# Substitutions at a Charged Helical Face of a Dabb Family Protein

## The site and the starting design

The target was a Dabb family protein from Brachymonas; the sequence used may be one domain of it. The face addressed here poses a mixed chemical problem. It is mostly helical and crowded with lysines, but aspartates sit among them, and the only greasy footholds are small: a methionine, a proline, a few alanines. A binder must therefore place charges of both signs accurately while still burying some hydrophobic surface.

The binder was a nanobody, numbered sequentially along the chain shown rather than by an antibody scheme. All structures and binding effects described here were computed from structural models; none was measured.

Target sequence: MIKHIVIWSLHNPADAPRMKELLESCRHCVPGIITLEVGLRSDGLEANADIVLYSVFEDKAALDAYQDHPDHMAVKAKVKPMCSSRTVLDYAA

Starting nanobody sequence: DVQLVESGGGSVQAGGSLRLSCAASGKIFDDYAMGWFRQAPGKEREGVAAGRVSRDKPYYADSVKGRFTVSLDNAENTVYLQMNSLKPEDTALYYCAAFESPGTRSDDDEEKDYWGQGTQVTVSS

In the starting model, binder residues A33 in CDR1 and A50 in CDR2 rested against target M73, and A50 also touched target P70. CDR2 supplied R52, salt-bridged to target D68, and R55, which paired with D68 and hydrogen-bonded to the backbone of target D64. Its neighbour Y59 lay across target A65, D68, H69 and P70. In CDR3, F99 covered target M73 and K76, E111 paired with target K76 and R86, and D113 paired with target K80. Framework residues completed the contact: F37 on target M73 and A74, E44 with target R18 and K78, R45 through its backbone to target K78, and W115 against target A77.

Each mutant was compared with the working design, which it replaced only if its predicted binding was better.

## R52F and Y59P

The first mutant carried two CDR2 substitutions, R52F and Y59P. Its predicted affinity was much lower than that of the starting design. R52 had formed a salt bridge with target D68, and Y59 had covered A65, D68, H69 and P70. The model did not settle on a reliable placement for either replacement. A likely reason is that phenylalanine cannot answer the charge of D68, though the two changes were not separated.

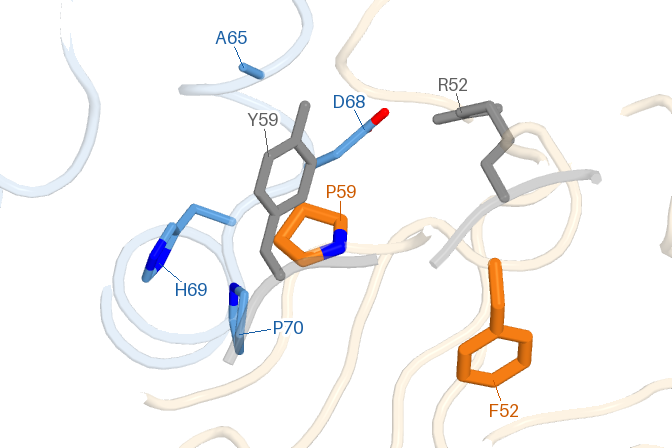
R52F and Y59P near target residues A65, D68, H69 and P70, with the old side chains in gray, the new ones in orange and the target in blue. Only one of the repeated predictions is pictured each time, with dashes for its possible hydrogen bonds; the discussion ignores those that don't recur across predictions.

## A33F, A50L and Y59L

This mutant combined A33F in CDR1 with A50L and Y59L in CDR2. It came out far behind the working design in the prediction. A33 and A50 had both lain close to target M73, where there was room for small side chains, while Y59 had provided a broad aromatic surface. No trustworthy interface emerged for the mutant. Crowding from the two enlarged side chains is a plausible cause, but the loss of the tyrosine could equally have contributed.

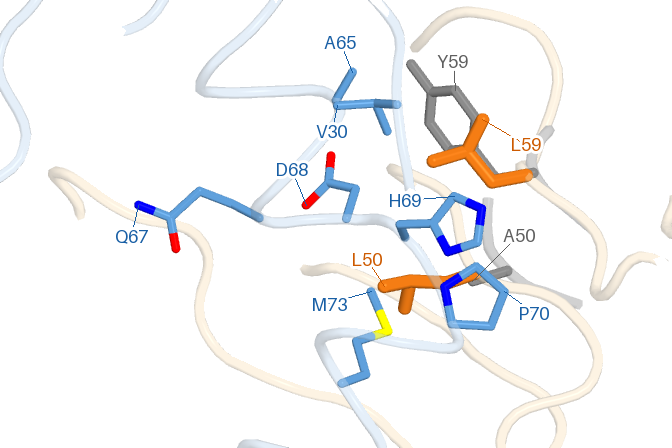
Y59L and A50L laid onto the earlier design's pose, with target residues including A65, D68, H69, P70 and M73.

## A50H, R105Y and S106R

A50H in CDR2 was joined by two CDR3 substitutions, R105Y and S106R. Predicted binding was greatly reduced. Neither R105 nor S106 had held a steady contact with the target, whereas A50 had touched P70 and M73. The new side chains could not be placed with confidence. Histidine is bulkier and more polar than alanine, which may have suited that hydrophobic contact poorly; the CDR3 changes cannot be excluded as a cause.

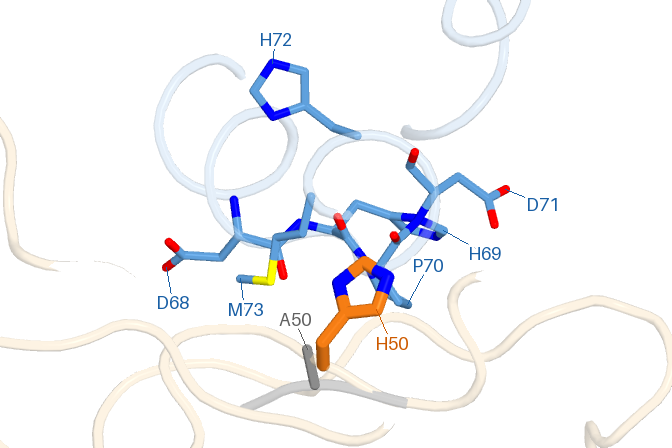
A50H laid onto the earlier design's pose, near target residues D68, H69, P70, D71, H72 and M73.

## A33F, R52E and R105G

One substitution was made in each CDR: A33F, R52E and R105G. The predicted affinity of this mutant was much lower. A33 had touched target M73, R52 had paired with target D68, and R105 had made no lasting contact. The binding arrangement became uncertain throughout the altered positions. R52E put a negative charge where a positive one had faced an aspartate, so repulsion probably contributed, although the effect of R52E alone remains unknown.

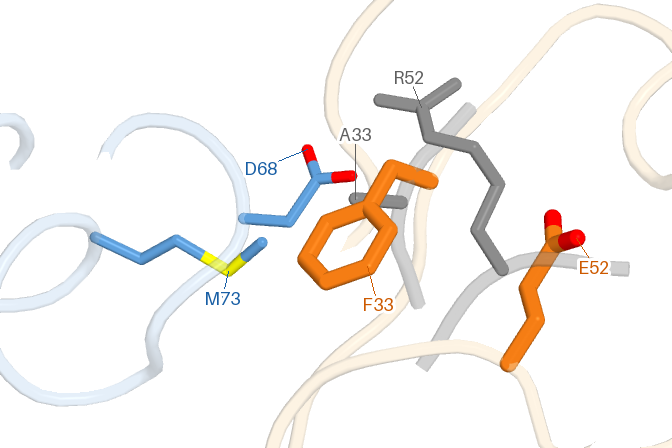
A33F and R52E laid onto the earlier design's pose, with target residues D68 and M73.

## A50G and Y59F

Two conservative-looking CDR2 substitutions, A50G and Y59F, were made together. The mutant fell far behind the working design in the prediction. A50 had offered a small methyl surface to target P70 and M73, and Y59 had touched A65, D68, H69 and P70. The model gave no dependable view of what replaced these contacts. Glycine has no side chain with which to fill the space left by alanine, a possible reason for the loss, but Y59F was changed at the same time.

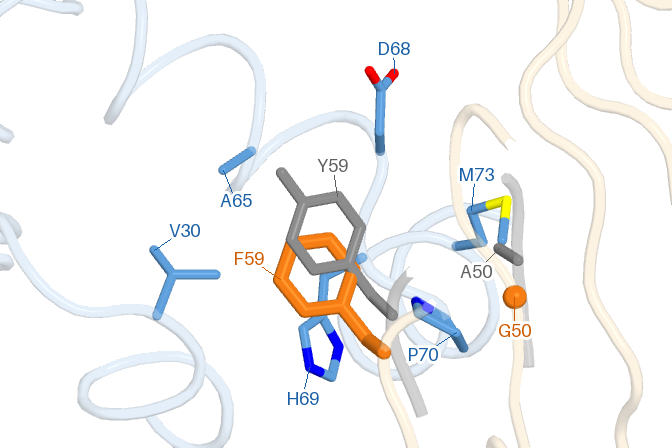
Y59F and A50G near target residues including A65, D68, H69, P70 and M73.

## R55Y and Y59F

R55Y and Y59F altered two more CDR2 contacts. Predicted binding was reduced, plainly but less drastically than in the mutants above. R55 had contributed a salt bridge to target D68 and a hydrogen bond to the backbone of target D64; Y59 had supplied its aromatic contact. Neither new side chain was positioned reliably. Tyrosine lacks the positive charge of arginine, which probably weakened the match to these aspartates.

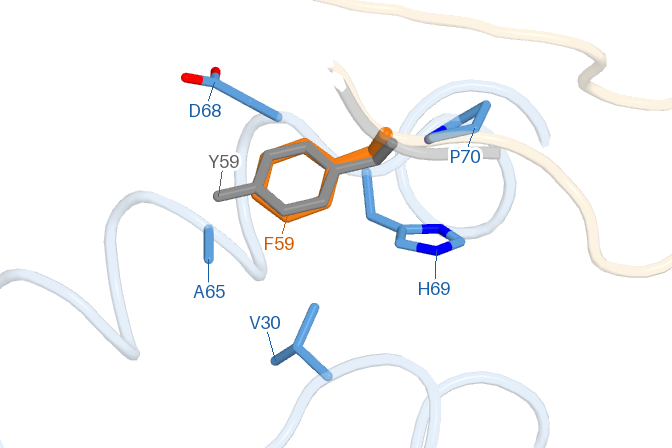
Y59F near target residues A65, D68, H69 and P70, with V30 also drawn.

## A33N, R105F and D113F

A33N in CDR1 was combined with R105F and D113F in CDR3. Predicted affinity was lower than for the working design. Here the interface could be read: N33 exchanged the M73 contact for a hydrogen bond to target D68, and F113 gave up the salt bridge with target K80 to lie against M73 and A77. F105, like R105, had no steady contact. R45 also lost its backbone hydrogen bond to target K78, and Y59 its contact with P70. The new contacts apparently did not repay those lost, perhaps because K80 no longer had its acidic partner.

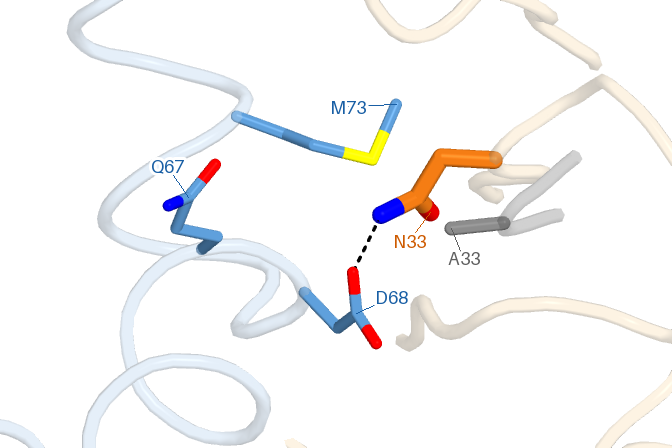
A33N near target residues Q67, D68 and M73.

## A50Y, Y59Q and R105F

A50Y and Y59Q in CDR2 accompanied R105F in CDR3. The mutant ranked far behind in predicted binding. The substitutions placed a large aromatic ring at position 50, which had held a small residue against target P70 and M73, and removed one from position 59, which had spanned A65, D68, H69 and P70. No convincing docked arrangement was obtained. Steric crowding at position 50 is a reasonable inference, but the contribution of each change is unresolved.

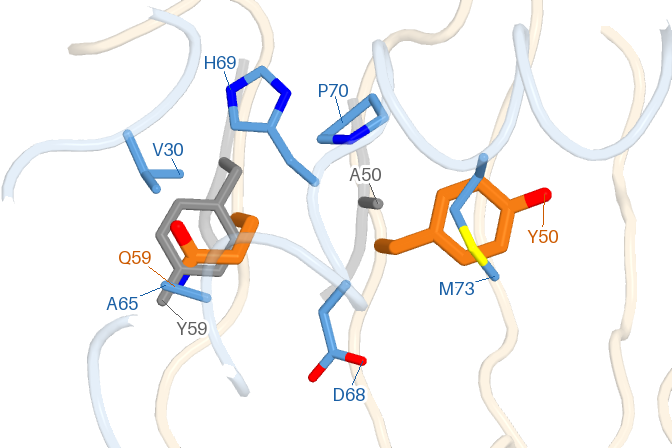
Y59Q and A50Y near target residues including A65, D68, H69, P70 and M73.

## A33I, E110D and D113E

This mutant paired A33I in CDR1 with two exchanges of one acid for another in CDR3, E110D and D113E. It came out ahead in the prediction and became the working design. I33 kept the contact with target M73 and added one with D68. D110 came only marginally near K80, and E113 made just light contact with K76, A77 and K80 in place of the former salt bridge. Y60 gained a backbone hydrogen bond to target H69, while R55 and Y59 each lost a contact. The larger hydrophobic surface of isoleucine may have helped, though the acid exchanges were not tested apart from it.

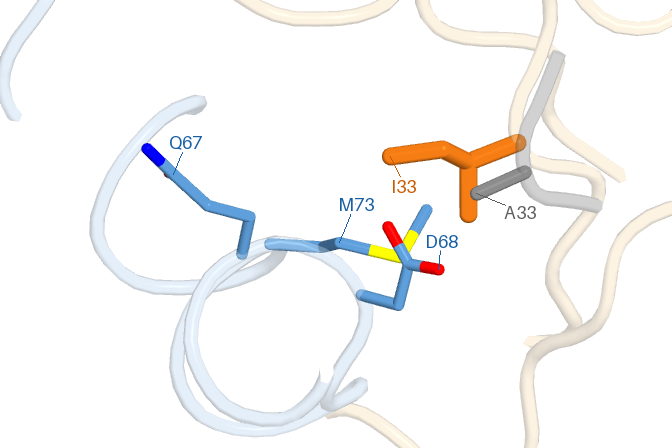
A33I near target residues Q67, D68 and M73.

## S106Y, D110E and E111P

Three CDR3 substitutions were made in the new working design: S106Y, D110E and E111P. Predicted affinity dropped sharply. S106 had been free of steady target contact and D110 had only grazed K80, but E111 had combined a salt bridge to K76 with a backbone hydrogen bond to K80. The mutant's loop could not be placed reliably against the target. Proline cannot supply the charge that had faced K76, a possible factor that the other two changes leave unproven.

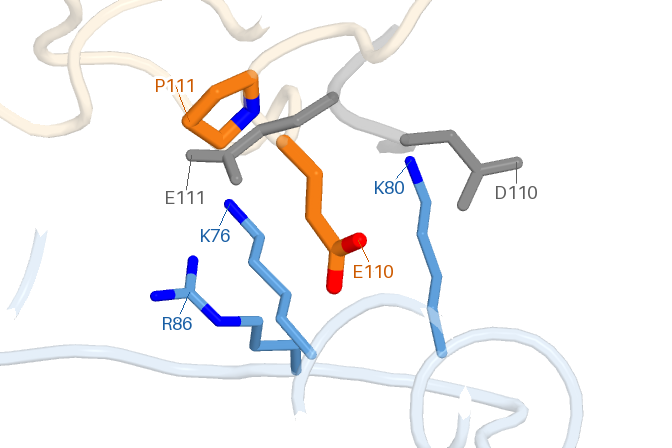
E111P and D110E near target residues K76, K80 and R86.

## I28T and P58R

I28T in CDR1 and P58R in CDR2 were introduced together. Predicted binding was improved by a large margin, and both substitutions were carried forward. Neither position touched the target before or after the change. The visible differences lay at R55, which regained contact with target D64 but also came near the like-charged K60. These contacts do not explain so large a gain, and it cannot be assigned to either substitution.

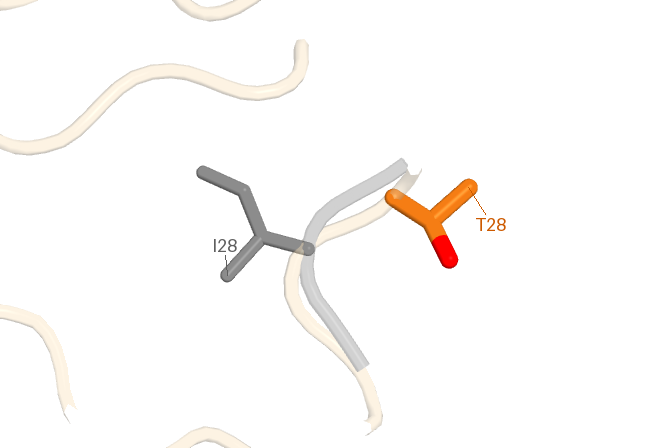
I28T, with no target residue close enough to be drawn.

## R52M and Y59F

R52M and Y59F returned to the two CDR2 positions. The mutant came out behind the working design. M52 retained only a slight contact with target D68 in place of the arginine's salt bridge, whereas F59 still covered A65, D68 and H69, as Y59 had. I33 gained contact with target Q67, but Y60 lost its backbone hydrogen bond to H69. Loss of the positive charge opposite D68 is the simplest explanation, although a cost from Y59F cannot be ruled out.

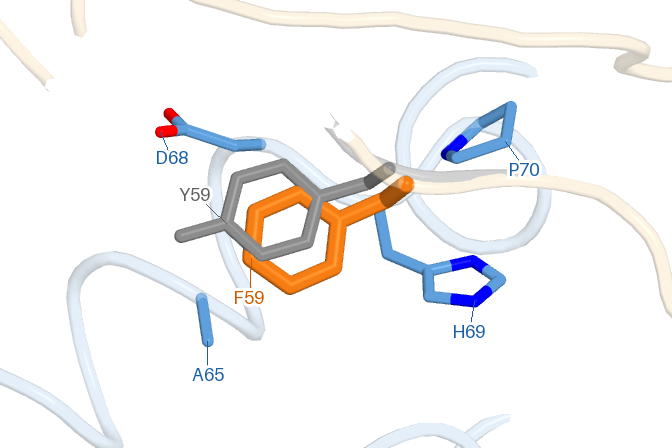
Y59F near target residues A65, D68, H69 and P70.

## S101I, D109E and E111P

This mutant carried S101I, D109E and E111P, all in CDR3. Its predicted affinity was higher, and it became the working design. Positions 101 and 109 remained without steady contacts. P111 gave up the salt bridge to target K76 but preserved the backbone hydrogen bond to K80, while unchanged D110 gained a salt bridge with target R86. R55 lost its pairing with D68, and F99 its contact with A77. The new charge pair at R86 may have offset the one lost at K76; which substitution brought it about is unknown.

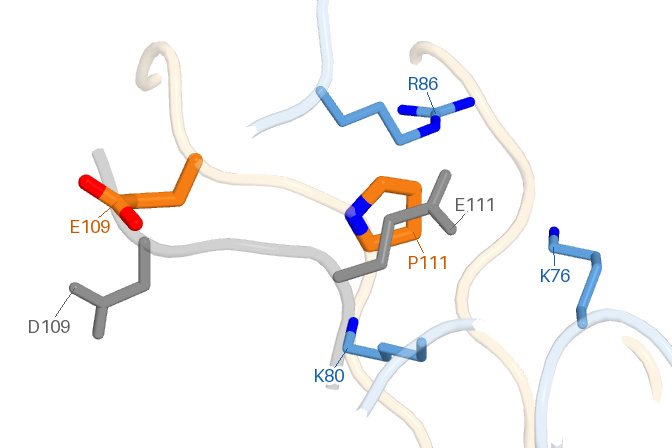
E111P and D109E near target residues K76, K80 and R86.

## I33Q, G35S and Y59S

I33Q and G35S in CDR1 were combined with Y59S in CDR2. Predicted binding was much poorer. I33 had by then reached target Q67, D68 and M73, Y59 had covered A65, D68 and H69, and G35 had merely skimmed M73. The mutant yielded no interface that could be interpreted with confidence. Replacing two sizeable contact residues with more polar ones, one of them far smaller, may have cost hydrophobic contact, but the shares cannot be divided.

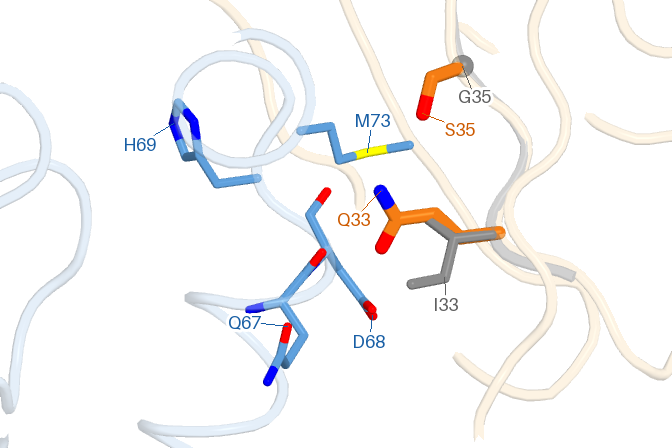
I33Q and G35S laid onto the earlier design's pose, near target residues Q67, D68, H69 and M73.

## I33V and R52L

I33V shortened a CDR1 side chain, and R52L replaced a charged CDR2 residue with a hydrophobic one. The prediction put this mutant far behind. I33 had touched target Q67, D68 and M73, and R52 had been salt-bridged to D68. Neither valine nor leucine could be located reliably. Leucine cannot pair with the aspartate, so the lost charge probably mattered, with an uncertain added cost from valine.

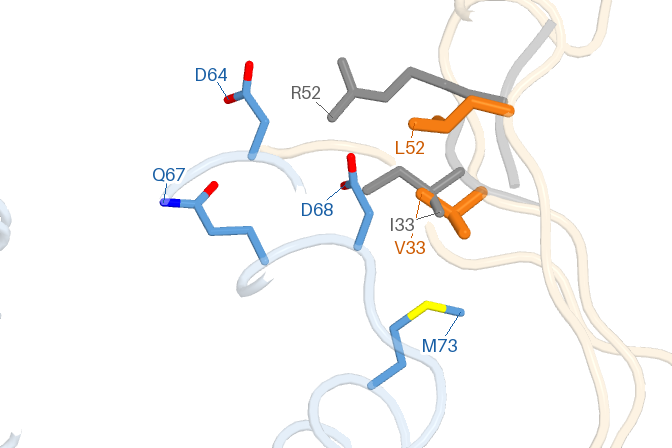
I33V and R52L near target residues D64, Q67, D68 and M73.

## R52Y, F99Y and P111W

R52Y in CDR2 was tested with F99Y and P111W in CDR3. Predicted affinity was much lower than that of the working design. The three original residues had provided, in turn, a salt bridge to target D68, a hydrophobic contact with M73 and a backbone hydrogen bond to K80. None of the three new residues had a well-defined position. Tyrosine at position 52 again lacked arginine's charge, a likely contributor among three simultaneous changes.

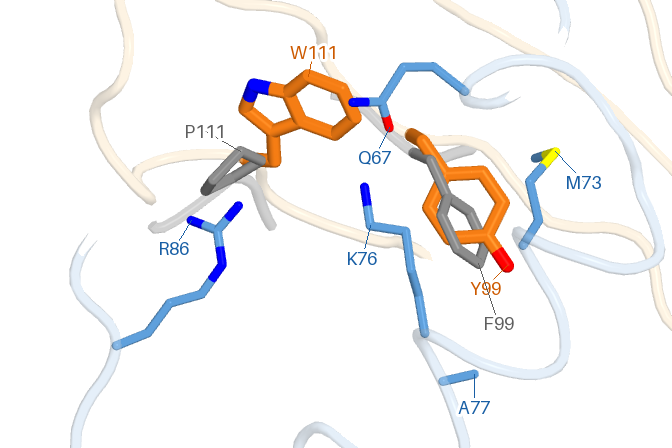
P111W and F99Y laid onto the earlier design's pose, near target residues Q67, M73, K76, A77 and R86.

## I33T and F99E

I33T in CDR1 and F99E in CDR3 each exchanged a hydrophobic residue for a polar or charged one. Predicted binding was reduced. T33 formed a hydrogen bond with target D68 and kept its contact with M73, but lost Q67. E99 left M73 and formed a salt bridge with K76, and A50 also lost M73. The added polar contacts evidently did not compensate in the prediction, perhaps because less hydrophobic surface covered M73.

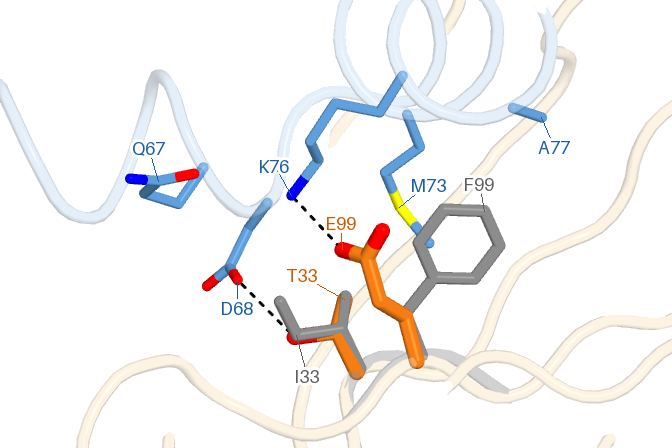
I33T and F99E near target residues Q67, D68, M73, K76 and A77.

## F99N and P111D

Two CDR3 substitutions, F99N and P111D, were made together. The mutant came out far behind in predicted binding. N99 still lay against target M73, but D111 lost the backbone hydrogen bond to K80 and made only a glancing contact there. The D110 salt bridge with R86 disappeared, as did A50's contact with M73, while R55 regained its pairing with D68. Losing the charge pair at R86 may have been costly, though the two substitutions cannot be ranked.

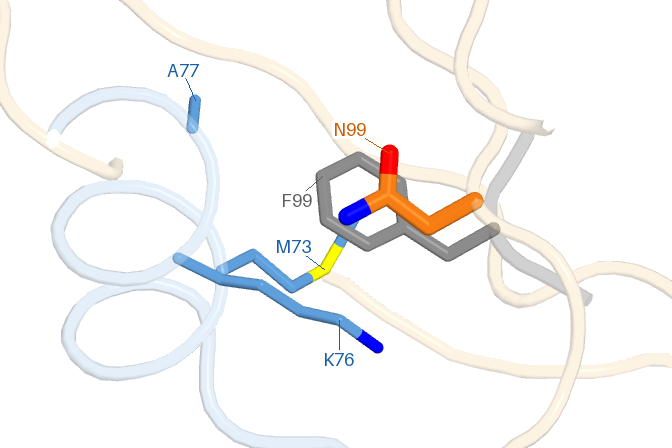
F99N near target residues M73, K76 and A77.

## I33V, A50G and R55Y

I33V in CDR1 was combined with A50G and R55Y in CDR2. The mutant had lower predicted affinity than the working design. V33 kept target D68 and M73 but lost Q67, and G50 was left with faint contacts to D68 and P70. R55 had been salt-bridged to D64 despite lying near K60; Y55 hydrogen-bonded to D64 instead. R52 added a salt bridge with D64, yet the overall prediction was still worse. Smaller side chains at positions 33 and 50 probably reduced the hydrophobic contact around M73.

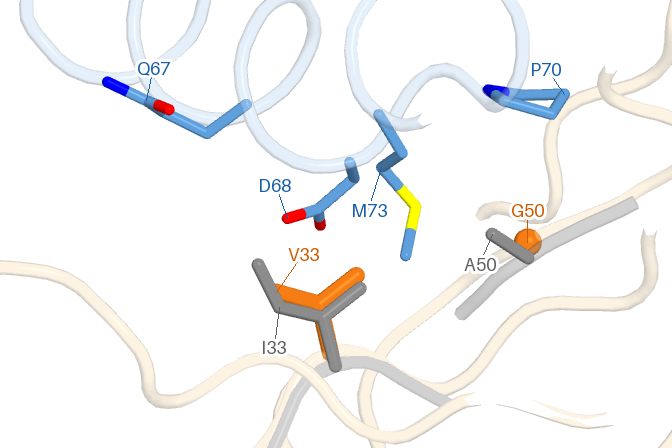
I33V and A50G near target residues Q67, D68, P70 and M73.

## The final design

The best design overall was the mutant that introduced S101I, D109E and E111P, on top of the substitutions already carried forward. Relative to the start it contained I28T, A33I, P58R, S101I, D109E, E110D, E111P and D113E, and its predicted affinity was far higher.

Final nanobody sequence: DVQLVESGGGSVQAGGSLRLSCAASGKTFDDYIMGWFRQAPGKEREGVAAGRVSRDKRYYADSVKGRFTVSLDNAENTVYLQMNSLKPEDTALYYCAAFEIPGTRSDDEDPKEYWGQGTQVTVSS

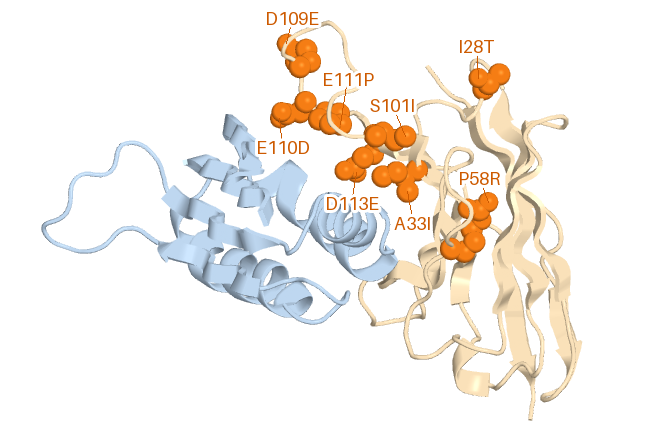
The whole final complex, with the target in pale blue, the binder in pale orange and the side chains that differ from the start as orange spheres.

## What this target wants from a binder

The predictions favor a hydrophobic centre around target M73, flanked by well-placed charges. At binder position 33, isoleucine was the favored choice: it reached Q67, D68 and M73. Mutants with phenylalanine, asparagine, glutamine, threonine or valine there all ranked lower, though always alongside other changes. Position 50 appears to want alanine, since mutants with glycine or with the larger leucine, histidine or tyrosine all fell behind. Phenylalanine is the safer choice at position 99; tyrosine, glutamate and asparagine appeared only in weaker combinations.

Target D68 calls for a positive charge. Arginine at position 52 supplied it, and every mutant that replaced it was predicted to bind less well. Arginine at position 55 is also worth keeping for its pairing with the aspartates, even with K60 nearby; both mutants carrying R55Y lost ground. Tyrosine at position 59 should be retained as well. Phenylalanine preserved its main contacts in one model, but no mutant altered at this position moved ahead.

On the basic side of the site, the predictions favor acidic residues in CDR3, particularly D110 facing target R86. Position 113 tolerated glutamate within an improved combination, whereas phenylalanine there accompanied a loss. Position 111 need not be acidic: proline kept the backbone hydrogen bond to K80 in the final design, but it also appeared in a mutant that failed badly, so its value depends on the surrounding loop.

The main things to avoid are removing the arginine opposite D68, crowding or emptying position 50, and trading hydrophobic cover over M73 for isolated polar contacts. Positions without direct contacts still deserve attention. I28T and P58R together brought a large predicted gain that the visible interface does not explain, and their separate effects remain open.